Designing a minibinder against HycA

The target is formate hydrogenlyase regulatory protein HycA from Pluralibacter gergoviae.

Target sequence: MTEILPLEKKAALIHDCKNKMDKLWNVYTMDLLKSITATERLYHHQIVPHQRGHLMINFFGKIGLDITRSESFGKIRLDYRLTSEAFSDIAIAPAHIDSEGMLDASVPLACREDVFSHYLKKIEPIYDRMLMLSLGDARA

Starting binder sequence: SSGLTLEEAEEMISLFKLNNEHHKEFMLKMARAAGASEEELQAIAAKAQAVRDHIDRWADDLLAEFQ

Computed backbone of the complex, before any changes:
């Protein structure tokens, strides 16, 4: 990009990109909100709005997950952090939403079912831990 | 700015509230089936109310963008 543009035009284009990324975050949020609401009885998960750029998800009324957005011009990074101390050692790889509306380059945000499948894969380690504890590994 | 239209914001708020009510009802139902004490039931309801209060505050802040 070597075009000479007035600074005000460059600022407007940057602002448009920010608005586009905010809309993509809202699509992702709505995807999860609808899917989690429809499946709460199946997976025992609840989604709650949090501060801007955060989604809080609670599992079985006890285990918290914070999905946090951070932004680098034209891309959203999603970080997954367990807020419950006993589960905080579980590492979940980050995900990315690009300016084309693709989650991890392969999942279109327009496909709620695929976005939900992506979410289920991210949270699976939390359920593995809960299952292990529930099966009574009574070691102390 | 959130980047939402008013209609989208209202739908999102409605869904968060619905989610919390379904969750409360489900948790209470399961706890009662498991023989939970009155204290345990009250704790579940208090958590659900705290989440509802948070959603209400979050929704007020969001809707202020449109007024």
């Amino acid at each position: 990009m070597t075009e000479i543009l007035p600074l005000e035009k460059k600022a407007a284009l940057i602002h448009d990109c920010k608005n586009k990324m905010d809309k993509l975050w809202n699509v992702y949020t709505m995807d999860l909100l609808k899917s989690i609401t429809a499946t709460e009885r199946l997976y025992h998960h609840q989604i709650v709005p949090h501060q801007r750029g955060h989604l809080m998800i609670n599992f079985f009324g006890k285990i918290g997950l914070d999905i946090t957005r951070s932004e680098s011009f034209g891309k959203i990074r999603l970080d997954y952090r367990l807020t419950s101390e006993a589960f905080s050692d579980i590492a979940i790889a980050p995900a990315h939403i690009d300016s084309e509306g693709m989650l991890d380059a392969s999942v279109p945000l327009a496909c709620r079912e695929d976005v939900f499948s992506h979410y289920l894969k991210k949270i699976e380690p939390i359920y593995d831990r809960m299952l292990m504890l529930s099966l009574g590994d009574a070691r102390a | 700015s959130s980047g939402l239209t008013l209609e989208e914001a209202e739908e999102m708020i409605s869904l968060f509230k619905l989610n919390n009510e379904h969750h409360k009802e489900f948790m209470l139902k399961m706890a009662r089936a498991a023989g939970a004490s009155e204290e345990e039931l009250q704790a579940i309801a208090a958590k659900a109310q705290a989440v509802r209060d948070h959603i209400d505050r979050w929704a007020d802040d969001l809707l202020a963008e449109f007024q």

All structures and outcomes here are computed predictions that no experiment has verified.

Q: Would ordering I55->S give me a better predicted binder than the starting design?

A: No, a worse one. In the binder's second helix, I55 rests against target P49, which the small, polar serine hardly reaches. The binder shifts, and its N20 loses a hydrogen bond to target Q46. Nonpolar bulk here probably helps seat the binder.

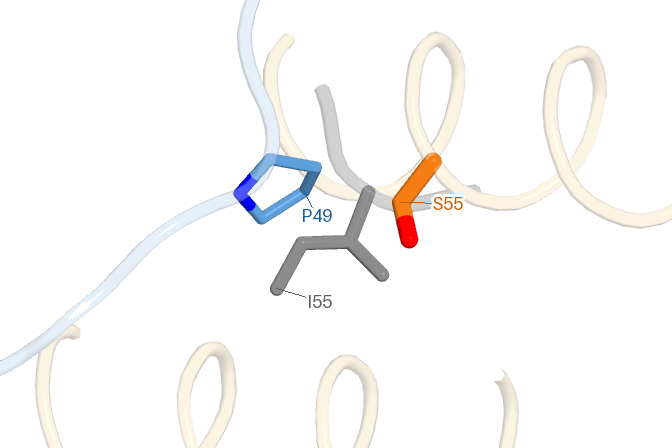
Binder I55->S beside target P49, with the old side chain gray, the new one orange and target residues blue. The close-ups each come from a single predicted structure, whose polar contacts are dashed; the description keeps to bonds found in a majority of the models.

Q: How is the H23->F mutant predicted to fare against the target?

A: It fares better. In the binder's first helix, H23 contacts target Q46 and makes a backbone hydrogen bond to target E40. Phenylalanine gives up that bond but lies against target H44, H45, Q46 and G61, and this broader packing likely explains the gain. The mutant becomes the parent sequence, the best design so far, on which replacements are made and judged.

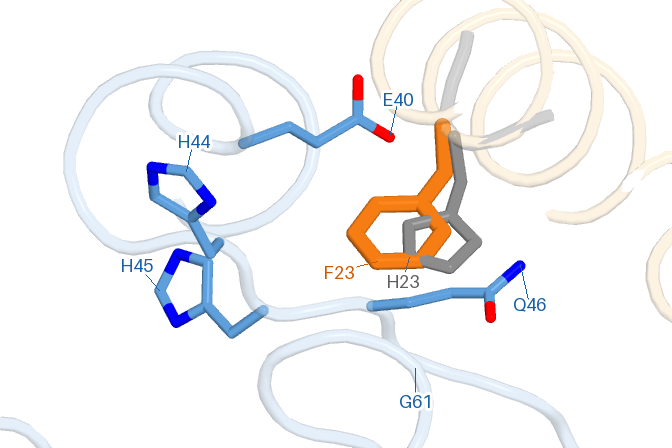
Binder H23->F with target E40, H44, H45, Q46 and G61.

Q: Would M30->Q change predicted binding compared with the parent sequence?

A: Essentially no, so the replacement is not kept. Binder M30, in the first helix, only grazes target H44, and glutamine finds no lasting contact, so there seems little to lose.

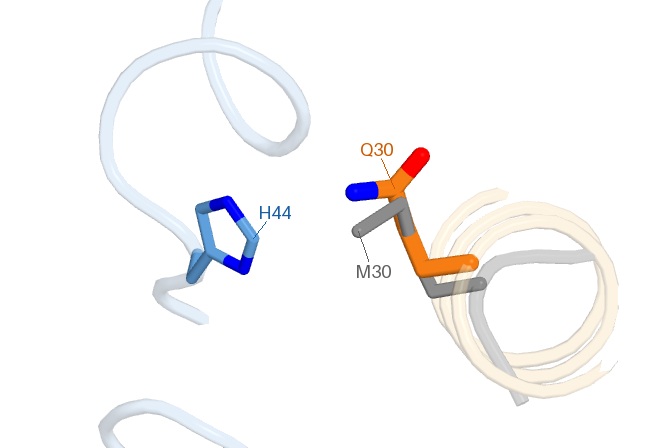
Binder M30->Q near target H44.

Q: If the E11->H mutant were made, would it be expected to lose grip?

A: Yes, its predicted grip loosens. Binder E11, in the first helix, leans on target M30 and forms a salt bridge with target K34. Histidine, mostly uncharged, only brushes both. The cost could come from the lost contacts or from a poor fit of the ring itself.

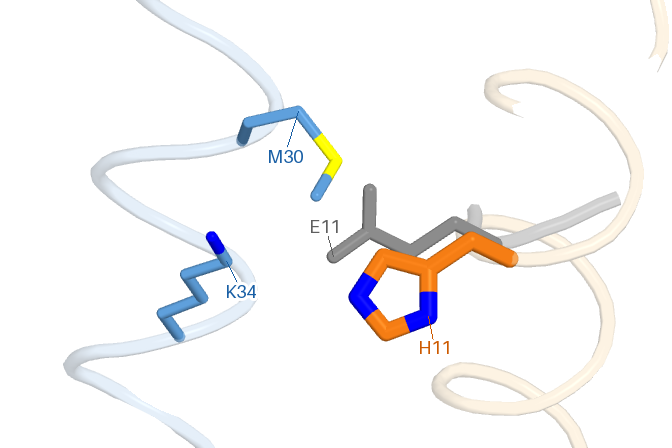
Binder E11->H with target M30 and K34.

Q: Would ordering F16->L give me a better predicted binder than I have now?

A: No, a far worse one. From the binder's first helix, F16 fills a hydrophobic patch formed by target L33, I47, V48 and P49. The mutant cannot be placed reliably on the target. Leucine is also nonpolar, so the ring's size and shape probably matter.

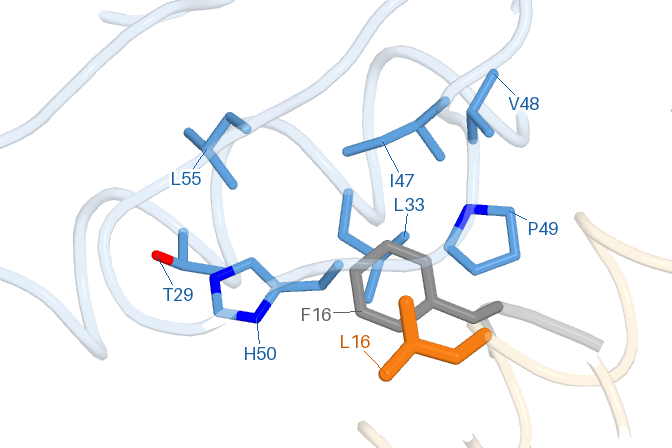
Binder F16->L among target L33, I47, V48 and P49.

Q: How does N19->Q fare in the prediction, compared with the parent sequence?

A: About equally, so asparagine stays. Binder N19, in the first helix, hydrogen-bonds to target T37, E40 and the backbone of I47. The longer glutamine keeps the backbone bond and lies against target T37 and Q46, apparently an even trade.

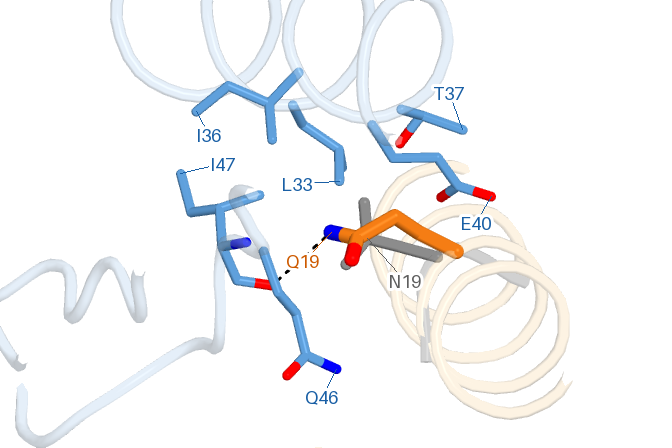
Binder N19->Q with target T37, E40, Q46 and I47.

Q: Would G3->K leave the design binding any differently?

A: Yes, it is predicted to bind far more weakly. G3, in the binder's opening loop, skims target K23 and N26. Lysine presses against target K23 and the binder moves, losing the hydrogen bonds from its S2 and N20 to target N26 and Q46. Neighbouring positive charges or the loss of glycine's flexibility may be responsible.

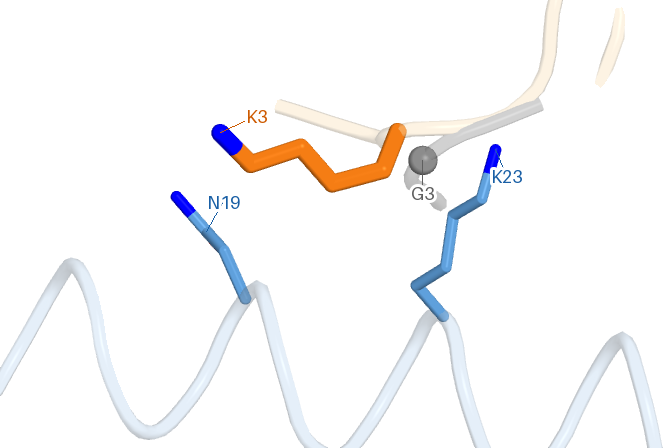
Binder G3->K near target N19 and K23, with the old binder superimposed on the new pose.

Q: Would the V51->Y mutant lose grip on the target?

A: Yes, its modelled grip loosens greatly. Binder V51, in the second helix, sits against target V48, whereas tyrosine meets target P49. The binder shifts, and its F16 comes away from both residues. The large ring seems to crowd a site that suits a compact side chain.

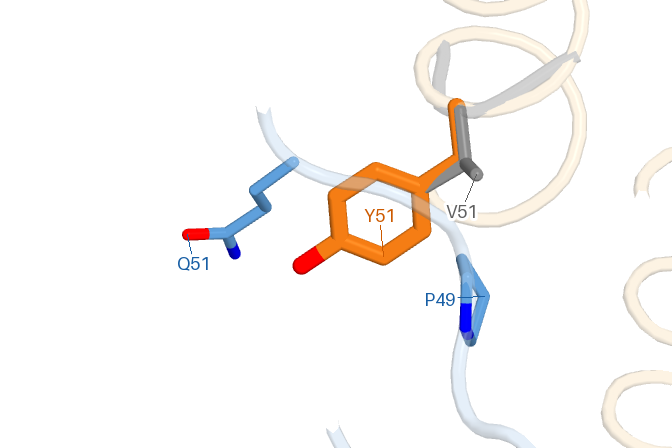
Binder V51->Y near target P49 and Q51, with the old binder superimposed on the new pose.

Q: Should I expect a better binder if I order K47->Y?

A: No, a worse one. Binder K47, in the second helix, donates a hydrogen bond to the backbone of target G61. Tyrosine bonds to target N58 instead. This exchange alone does not explain the decline.

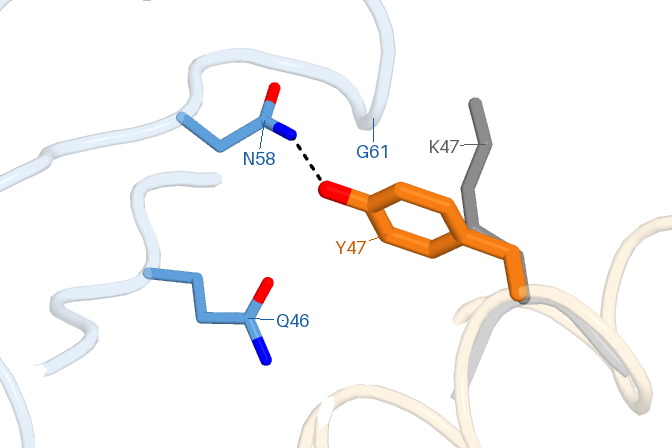
Binder K47->Y with target Q46, N58 and G61.

Q: How is H22->K expected to fare against the parent sequence?

A: Far better. Binder H22, in the first helix, scarcely reaches target E40. Lysine lies along that glutamate, forms a salt bridge with it and hydrogen-bonds to the backbone of target T37. Binder L18 also settles onto T37. Lysine's reach and positive charge likely suit this acidic spot. K22 joins F23 in the parent sequence.

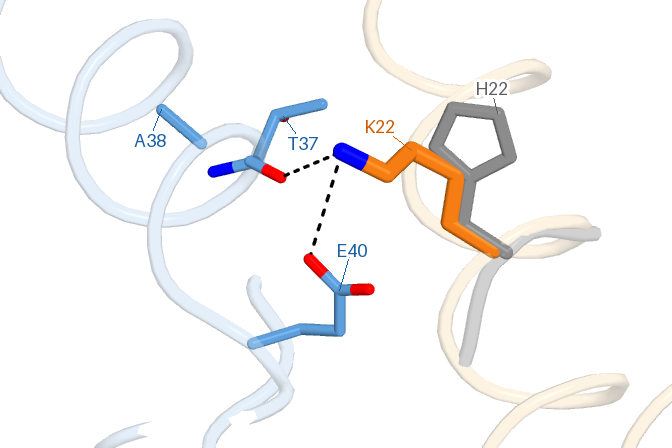
Binder H22->K with target T37, A38 and E40.

Q: Would W58->S bind any differently from the parent sequence?

A: Yes, far more weakly in the prediction. Binder W58, in the second helix, covers target P49, while serine makes no persistent contact. The first helix suffers too, with binder N19 losing its bond to the backbone of target I47. Aromatic rings pack well on proline, and this one may steady the wider interface.

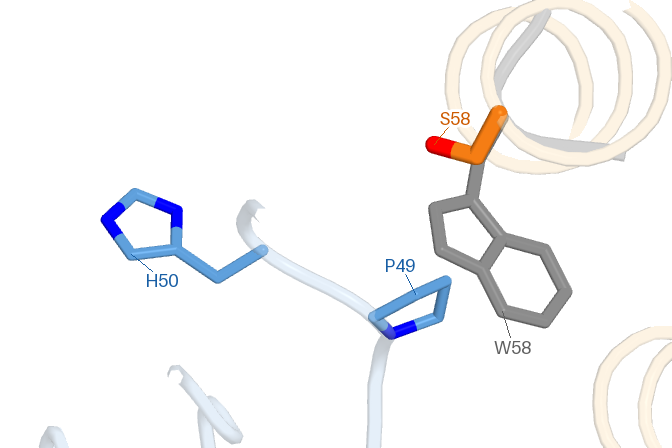
Binder W58->S with target P49 and H50.

Q: If F26->H were made, would the binder lose grip?

A: No, its predicted grip tightens. Binder F26, in the first helix, touches target R41 and H44. Histidine rests against target E40 and R41 and hydrogen-bonds to H44, against which binder M30 now packs. A polar ring seems to suit these polar neighbours. The replacement enters the parent sequence.

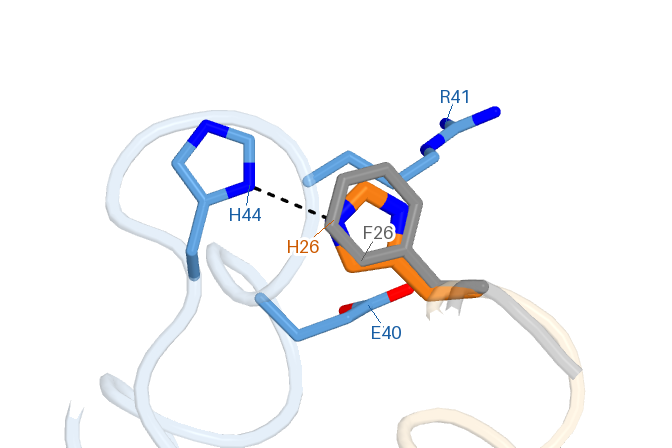
Binder F26->H with target E40, R41 and H44.

Q: Would ordering L4->M give me a better predicted binder?

A: No, an equivalent one, so leucine stays. At this position in the binder's opening loop, both side chains lean on target N26, as fits their similar size and nonpolar character.

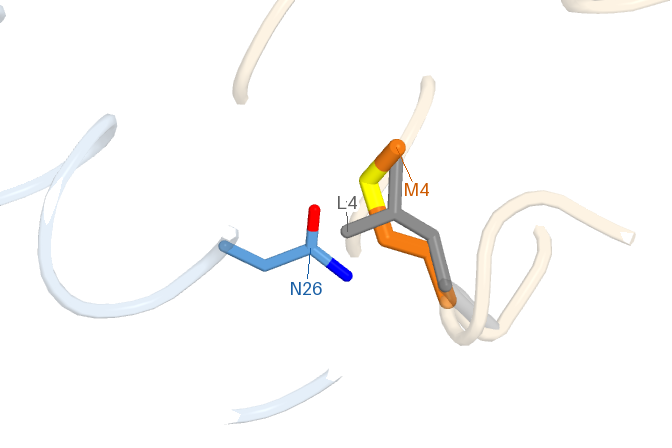
Binder L4->M beside target N26.

Q: How is the L15->S mutant predicted to fare?

A: Far worse. Binder L15, in the first helix, nestles among M30, L33 and K34 on a target helix. With serine, no dependable bound arrangement emerges, probably because it is too small and polar to cover that surface.

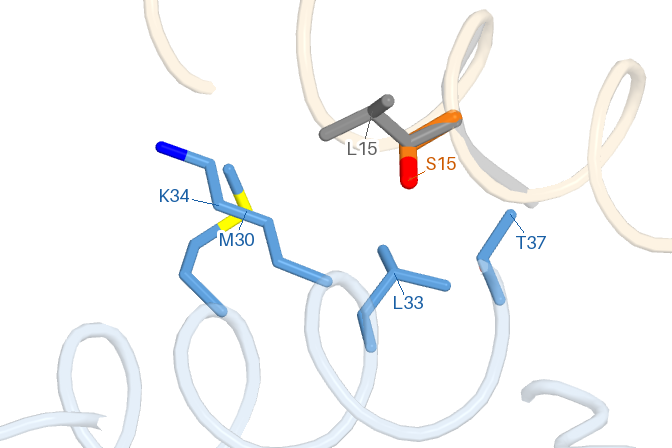
Binder L15->S with target M30, L33, K34 and T37, the mutant superimposed on the earlier design's pose.

Q: Would F16->R change how strongly the parent sequence binds?

A: Yes, computed binding is far weaker. Arginine trades binder F16's hydrophobic packing for a hydrogen bond to the backbone of target H50. The binder moves, and its L18 and N19 lose their packing against target T37. Together with the leucine mutant, this suggests that the patch needs a large nonpolar ring.

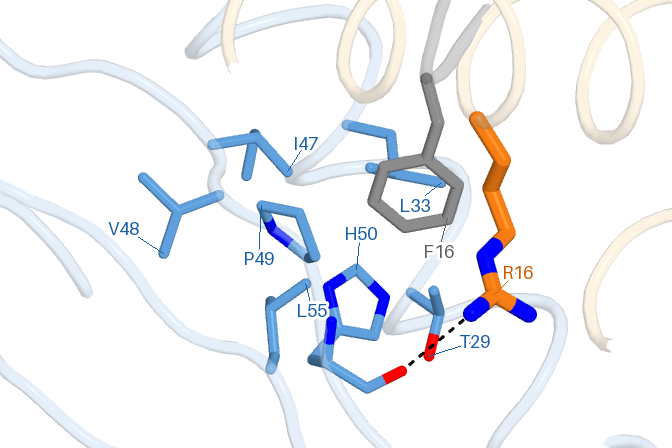
Binder F16->R among target L33, I47, V48, P49 and H50.

Q: Would the E11->A mutant lose grip on the target?

A: No, its predicted grip stays about the same, and the parent sequence keeps E11. Alanine gives up both the contact with target M30 and the salt bridge to target K34, so these appear dispensable. Histidine's cost, seen in an earlier parent sequence, therefore more likely comes from histidine itself.

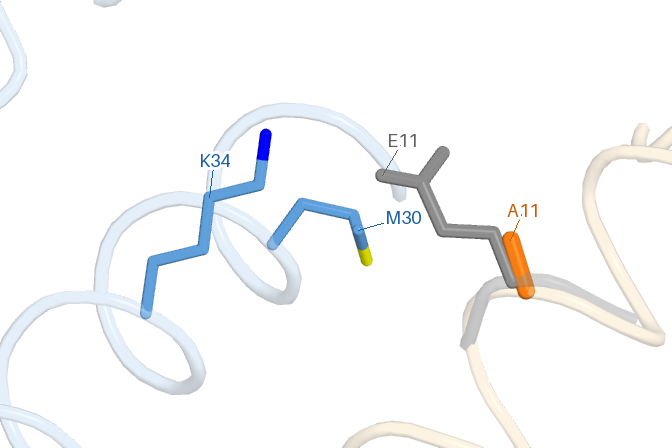
Binder E11->A with target M30 and K34.

The best design carries H23->F, H22->K and F26->H, and is predicted to bind far better than the starting design.

Final sequence: SSGLTLEEAEEMISLFKLNNEKFKEHMLKMARAAGASEEELQAIAAKAQAVRDHIDRWADDLLAEFQ

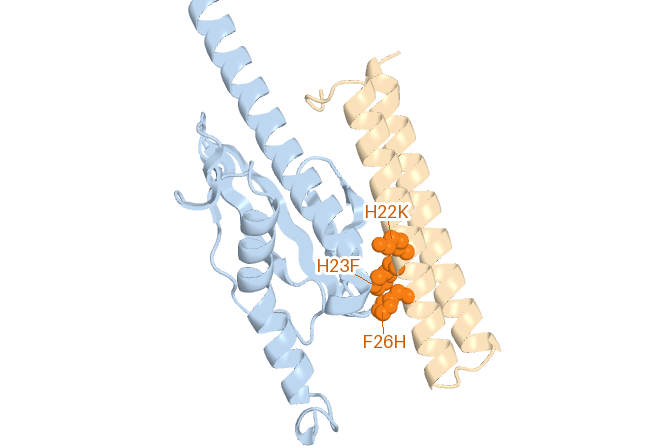
The final complex, with the target pale blue, the binder pale orange and side chains that differ from the start as orange spheres.

The predictions favor a hydrophobic core on the binder: L15 against target M30, L33 and K34, aromatic F16 between target L33 and the I47 to P49 strand, compact V51 on target V48, and bulky I55 and W58 over target P49. Beside this core, they favor a long positive side chain at binder position 22 for target E40, a nonpolar ring at 23 along target H44 to Q46, and a hydrogen-bonding ring at 26 for target H44. Binder position 19 accepts either amide, 4 accepts leucine or methionine, and 11 tolerates alanine.

The predictions argue against shrinking the binder's core residues or making them polar, and against tyrosine at 47 or 51, histidine at 11 and lysine in place of G3.